# A minibinder against the thioesterase THEM4

Our target was acyl-coenzyme A thioesterase THEM4 from an unclassified Desulfotomaculum, possibly just one domain of the protein. Its site consisted of an exposed strand edge, a neighboring helix and the surrounding loops.

Target sequence: MEDRRNNLCIACSSSNPNGFHVEFKLQDNVCRAYFTAGENHQGRNGLMHGGLISTLLDEAMGQLLWSQNKIAVTAEMKISFSLPVSIGEKLLIEARETDSSRRLCKLSAAITLPDEKQAVTAEGKFLPAKLQ

The starting minibinder, 76 residues long: DDDEREPDPADATLYIRLRRDGDLLVFDMRMTYRRRGRRETVTYSEAVPVAGDLYAFLAESRGNLLALLLAFASFF

Backbone model:
Amino acid sequence: MEDRRNNLCIACSSSNPNGFHVEFKLQDNVCRAYFTAGENHQGRNGLMHGGLISTLLDEAMGQLLWSQNKIAVTAEMKISFSLPVSIGEKLLIEARETDSSRRLCKLSAAITLPDEKQAVTAEGKFLPAKLQ
Amino acid sequence: DDDEREPDPADATLYIRLRRDGDLLVFDMRMTYRRRGRRETVTYSEAVPVAGDLYAFLAESRGNLLALLLAFASFF
């Protein structure tokens, strides 16, 4: 039985008509998905748009927190672009928790190219919140 | 693109901080990139009102974050 609540995630929600329709799977405390960018995700010169890359990484980290029943607000994010990401490449997107305290959750995420090089990495700090 | 080199998409760092300032949610963005062999930094900030309960706050912060990330194209 599966009940997905109001999901505002642009990358994975079927309720968002412009979403990526990416299915994240949680296994062994790693949130993982594959994604191949099409021409409608292009920024310039056959490259995937940097903002969309950043959105995927943010969503991967958020999905990991959600799977842990944590509602949290992104407080900081650092995204490092090391290699170009071309349209048509099958990307591996992964997120994991790197440190967690009572006041702050630290996560990391990466996009890995088919040749196993990490093209883009992210580090995020999230503040826990309560639904009221 | 014949007059000015675009930033190198494979040598850039985007830093984003979200903070609350009273009734405002503030997005601070800094991008450091390489252009013509030199490192350059641009900053951007935007503030929006926070309305209502925590769920509305989270929905607004995610929407505004996504809008900022999509505007990122101006640097690539």

The binder's first strand paired with the target's strand from A75 to F81. Its helix lay across the target's helix, around G51 to D58, and its opening loop passed target R44.

All structures and binding effects here were computed, and experiments might tell a different story. A script made each design by editing the running best, against which it was then judged. Edited residues always belong to the binder, and I'll identify the target's as we go.

## The paired strand and the helix beside it

We began with R17→N, replacing a strand arginine that only grazed target A75 and E76. Predicted affinity decreased. The asparagine hydrogen-bonded to the backbone of target A75, but binder Y15 lost its bond and packing with target E76, perhaps the costlier side of the trade.

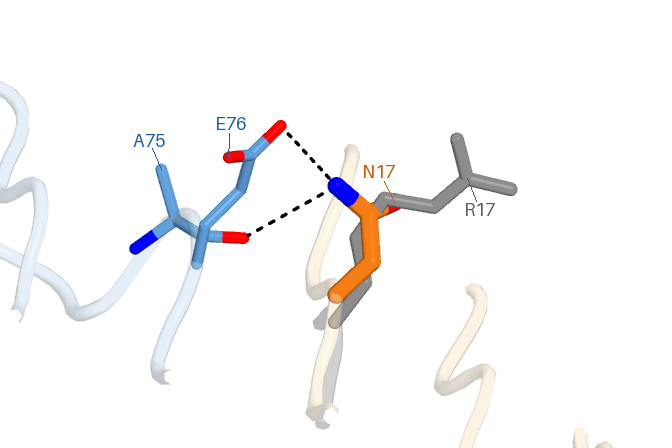
R17→N beside target A75 and E76, with the old side chain gray, the new one orange and target residues blue. Throughout, dashed lines are the polar contacts of just the one model drawn; the description keeps to bonds found in a majority of the models.

Design 2 paired two helix edits, A59→V and L69→R. The alanine had brushed target L8, and the leucine had rested on target S54 and T55. The pair was inferior by the score. No reliable pose emerged, so contacts couldn't tell us why.

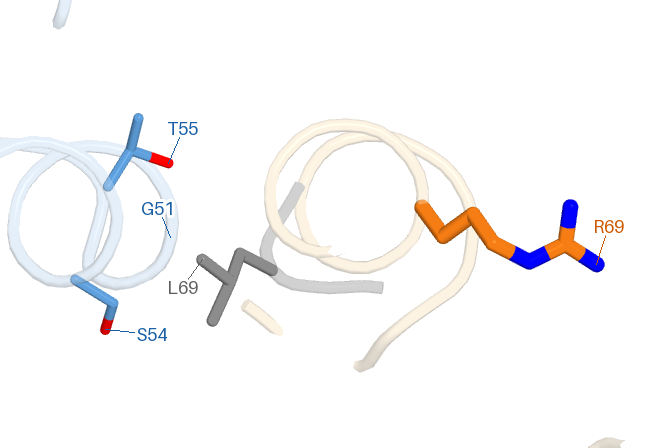
L69→R, laid onto the earlier design's pose, with target G51, S54 and T55.

Back on the strand, L18→Q changed a residue whose backbone paired with target A75. This edit was predicted to strengthen binding, giving us a new running best. Glutamine kept the pairing, packed against target T74 and hydrogen-bonded to its backbone. The amide probably helped by satisfying a polar group that leucine's side chain could not.

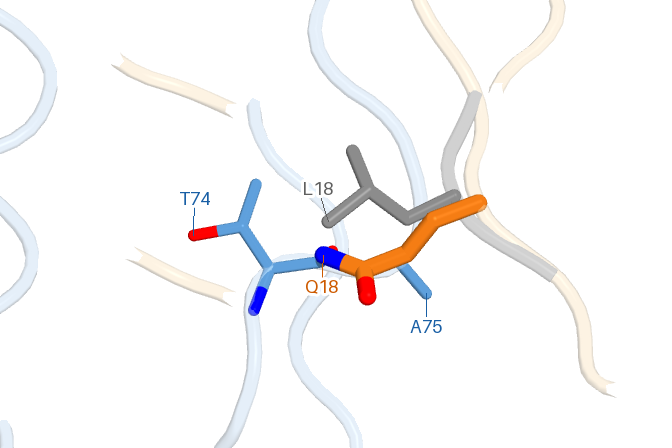
L18→Q with target T74 and A75.

## The opening loop and the helix face

Design 4 combined P7→L, P9→S and F75→L. P7 and F75 had made backbone hydrogen bonds to target R44, while P9 had leaned on target L47. Predicted affinity fell. L7 kept its bond, but the other two positions lost steady contact. Removing two prolines may also have loosened the loop.

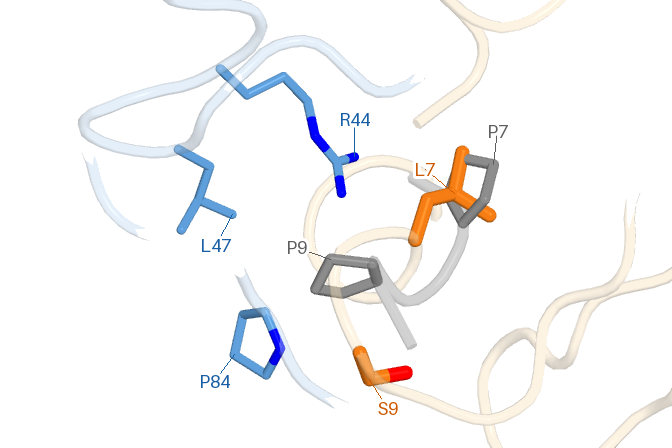
P9→S and P7→L near target R44, L47 and P84.

Next came D53→I, L69→K and S74→D. D53 had no steady partner, L69 lay against target S54, and S74 skimmed target H49 and G51. The design was far inferior by the score. The pose shifted, the lysine only grazed target H49, and packing was lost along the strand. New charges on the contacting helix were a plausible cause, though no edit was isolated.

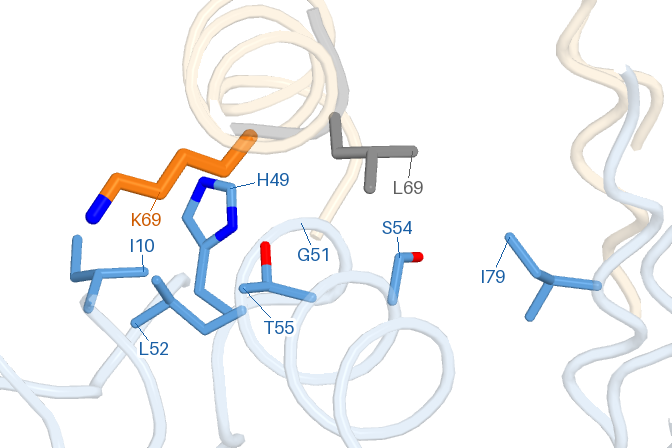
L69→K amid target residues including H49, G51, S54 and T55.

In design 6, P7→A changed the proline bonded to target R44, and A73→G removed a methyl group resting on target G50. Together they were predicted to weaken binding. The loop bond survived, while glycine made only faint contact with target H49 through G51. Either edit could have added costly flexibility.

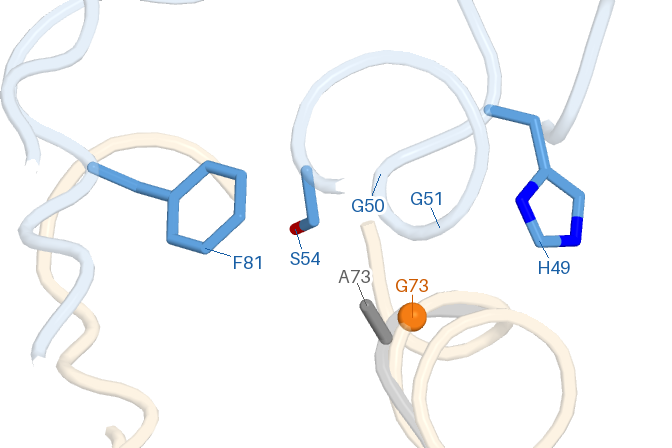
A73→G with target H49, G50, G51, S54 and F81.

Design 7 took P7→A, at that same contact with target R44, and added A59→R, where alanine had brushed target L8. Predicted affinity decreased sharply. Neither new residue held a steady contact, and binder F75 also lost its bond to target R44. The bulky arginine may have disturbed how the binder sat.

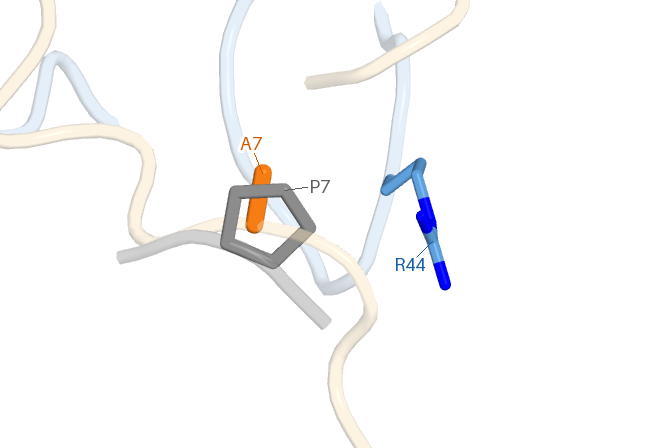
P7→A beside target R44.

Design 8 brought E6→Y, at a glutamate just within reach of target R44, and A47→V, on the third strand with no steady target contact. It was superior by the score, and both edits were carried forward. Tyrosine packed against target R44, although binder P7 and F75 lost their bonds to it. An aromatic ring suits arginine's flat charged group, which may explain the gain. V47 stayed out of contact but could have helped the fold.

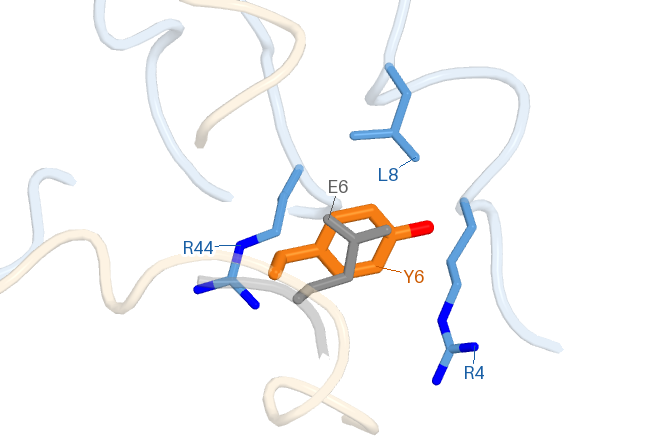
E6→Y, with the old binder laid onto the new pose, near target R4, L8 and R44.

## The strand and the loop leading into it

Design 9 made R5→Y, D11→A, Y15→F and Q18→M. R5 had no steady partner, D11 paired with target F81, Y15 lay on target K78, and Q18 bonded to the backbone of target T74 and A75. The set was predicted to weaken binding. Strand pairing held, F15 touched target E76 and K78, and methionine packed against target V73 and T74. That packing may not have repaid the loss of glutamine's side-chain hydrogen bond.

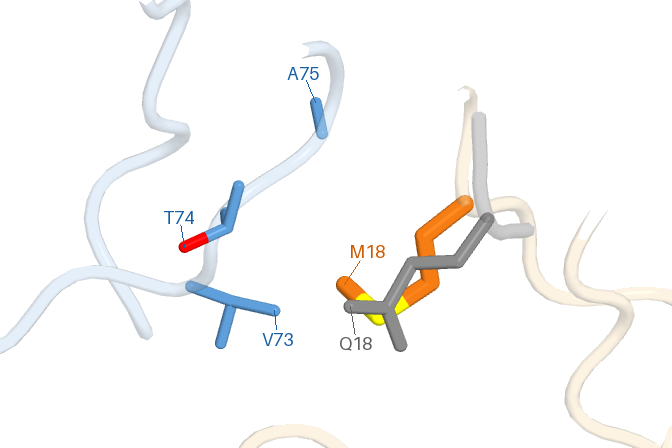
Q18→M with target V73, T74 and A75.

Then came Y6→L, A10→L and A12→W, at residues resting on target R44, L83 and F81, respectively. Predicted affinity dropped steeply. Those contacts persisted, with L10 also reaching target P84 and W12 reaching target G50, but binder F76 lost its packing on target F81. Tryptophan may have crowded it out, and losing the ring at position 6 may have added to the cost.

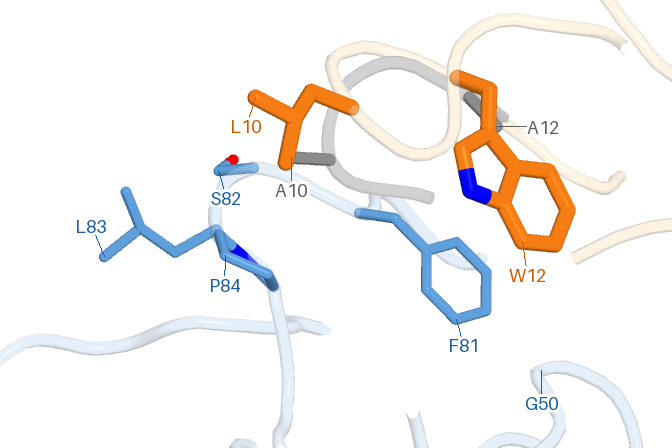
A12→W and A10→L with target G50 and F81 through P84.

Design 11 tested P7→A alone, the proline by now only grazing target R44. By the score, it was inferior. Alanine made no steady contact and nothing else changed, so the contacts explained little. Proline's stiffness may have helped this version of the loop.

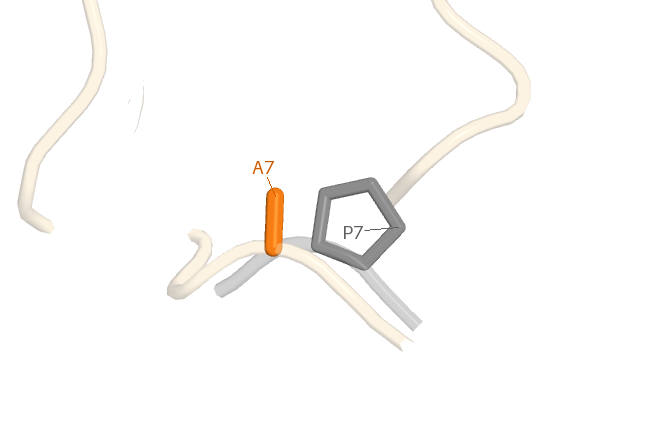
P7→A, with no target residue close enough to be drawn.

Design 12 combined A10→G, A12→S and A73→G, whose alanines had touched target L83, F81 and H49, respectively. Predicted affinity increased, and this became the running best. G10 made only light contact and S12 kept its strand pairing, while G73 gained a backbone hydrogen bond with target G51. Losing the methyl may have let the helices approach. But A73→G had made no such bond in design 6, so any benefit seemed to depend on its company.

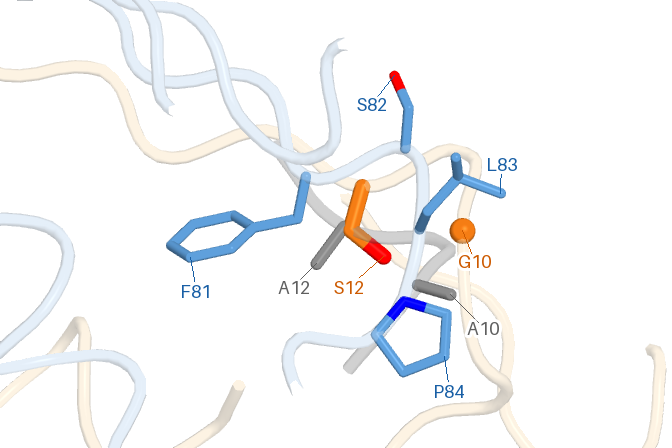
A12→S and A10→G beside target F81, S82, L83 and P84.

## Around target V73 and the target's tail

Design 13 carried P9→L, L54→M, L58→Q and L66→F. L54 and L58 had packed against target L131 and I71. P9 had skimmed target R44 and P84, and L66 target T55 and D58. Predicted affinity was essentially unchanged, so the running best stayed. L9 and F66 packed more fully while M54 and Q58 largely let go, and those effects may have cancelled.

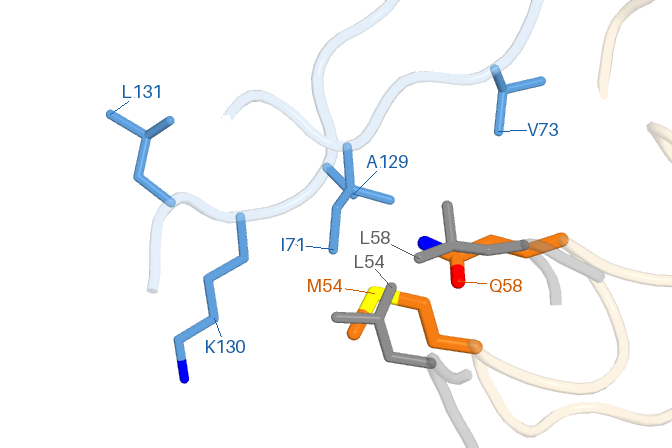
L58→Q and L54→M with target I71, V73 and A129 through L131.

In design 14 the edits were E4→V, S12→A and Q18→P. E4 had no steady partner, S12 paired with target F81, and Q18 bonded to target T74 and A75. This combination was predicted to weaken binding greatly. A12 kept its pairing, but proline lost both bonds at position 18, retaining only packing on target T74. Proline has no backbone amide hydrogen to donate, making it the likeliest cause.

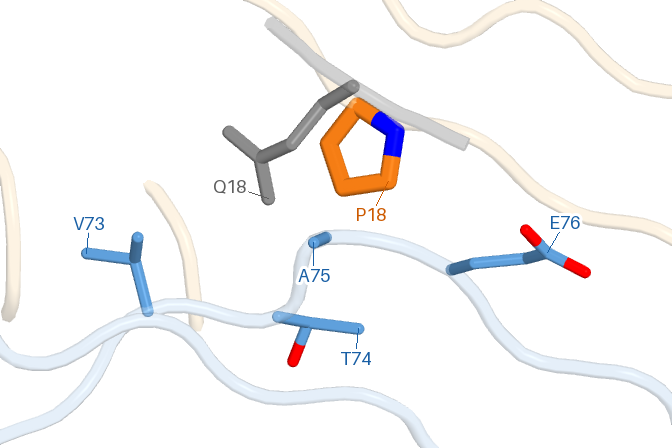
Q18→P opposite target V73 through E76.

Design 15 joined P7→A, Y55→A, F57→Y and L58→I. P7 and Y55 had grazed target R44 and L131, while F57 and L58 had rested on target V73 and I71. The result was superior by the score, and all four were kept. A55 lost contact, Y57 stayed on target V73, and I58 packed against target A129. Binder A7 and Y6 both gained hydrogen bonds to target R44. A small resettling of loop and helix may have helped, but no single edit could take credit, particularly as P7→A alone had been unfavorable.

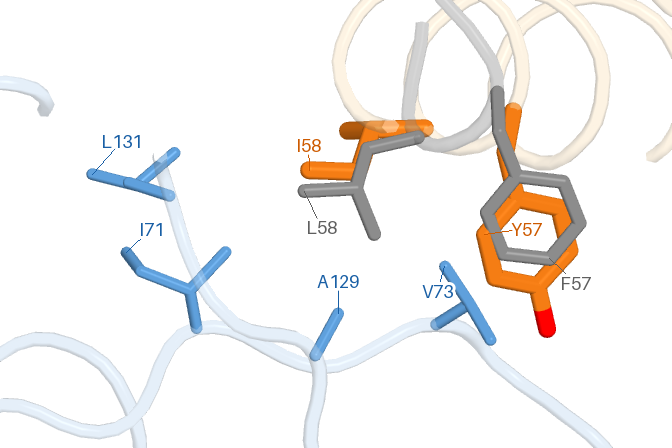
L58→I and F57→Y with target I71, V73, A129 and L131.

L54→V then shortened a leucine lying on target A129 and K130. The design was level by the score and wasn't kept. Valine only brushed target A129 and Q132, suggesting that close packing here mattered little.

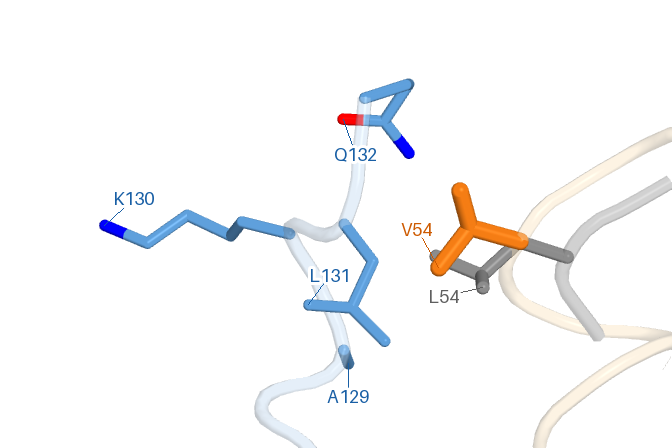
L54→V beside target A129 through Q132.

Design 17 paired L54→H, at that same leucine, with L69→N, where leucine had touched target S54 and D58. Predicted affinity decreased. Histidine packed against target A129 and Q132, while asparagine kept target S54 but lost D58. Given the tolerance at position 54, the shorter, polar residue at 69 was the likelier cause.

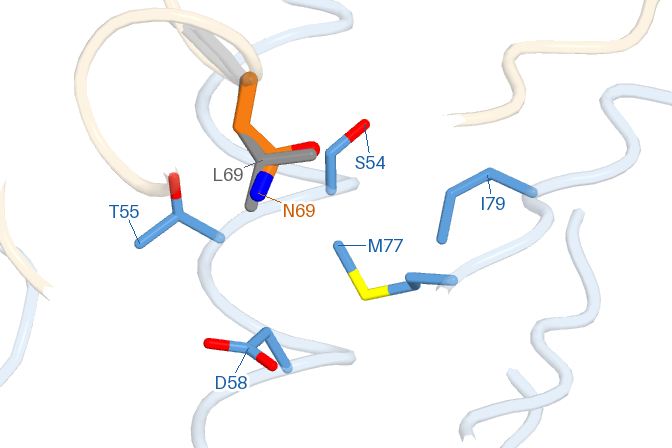
L69→N with target S54, T55, D58, M77 and I79.

L54→Q, on its own, again replaced the leucine on target A129 and K130. Predicted binding stayed about the same, and the edit wasn't adopted. Glutamine packed against target K130 and hydrogen-bonded to its backbone, perhaps an even exchange for leucine's hydrophobic contact.

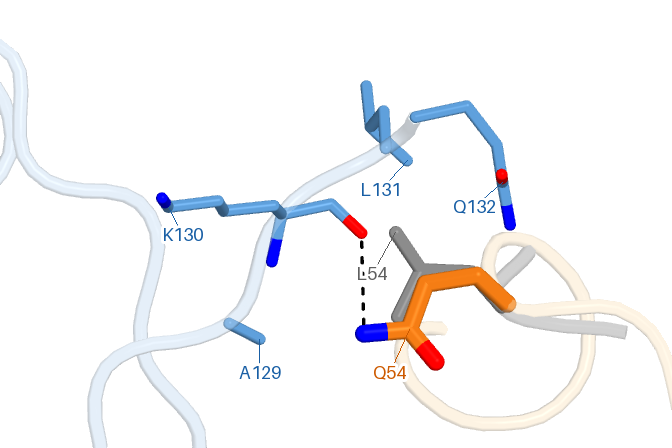
L54→Q beside target A129 through Q132.

## The whole interface

The overall best was design 15, far superior to the start by the score and with a confidently predicted interface. It carried E6→Y, P7→A, A10→G, A12→S, L18→Q, A47→V, Y55→A, F57→Y, L58→I and A73→G.

Its sequence: DDDERYADPGDSTLYIRQRRDGDLLVFDMRMTYRRRGRRETVTYSEVVPVAGDLAAYIAESRGNLLALLLAFGSFF

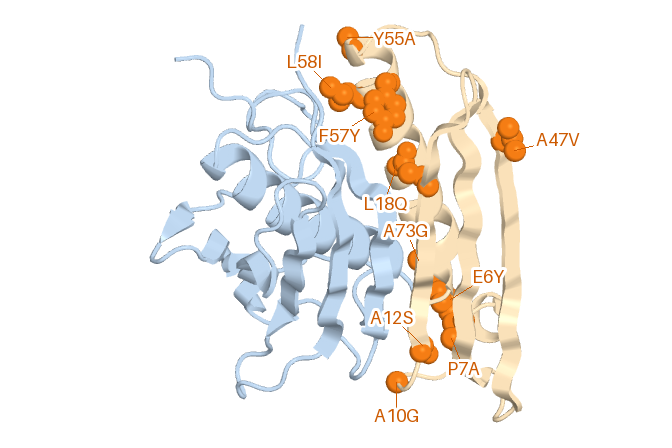
The whole final complex, with the target pale blue, the binder pale orange and side chains that differ from the start as orange spheres.

So what did this target want? The predictions favored a binder strand whose positions 11 to 18 paired with the target's backbone from F81 to A75. They favored glutamine at 18 to bond with target T74, a small residue at 12, and keeping binder Y15 and R17 beside target E76. In the loop, they pointed to an aromatic residue at 6 against target R44.

Along the helix, the favored design placed an aromatic ring at 57 on target V73, leucines at 66, 69 and 70 against the target's helix, and glycine at 73 beside target G51. Position 54 accepted leucine, valine or glutamine about equally.

The predictions argued against proline in the paired strand, bulk at 12, larger residues at 59, and charged or polar replacements for L69. Those warnings, like the preferences at 6 and 73, came from grouped edits, so hold them more loosely than the case for glutamine at 18, which was tested alone.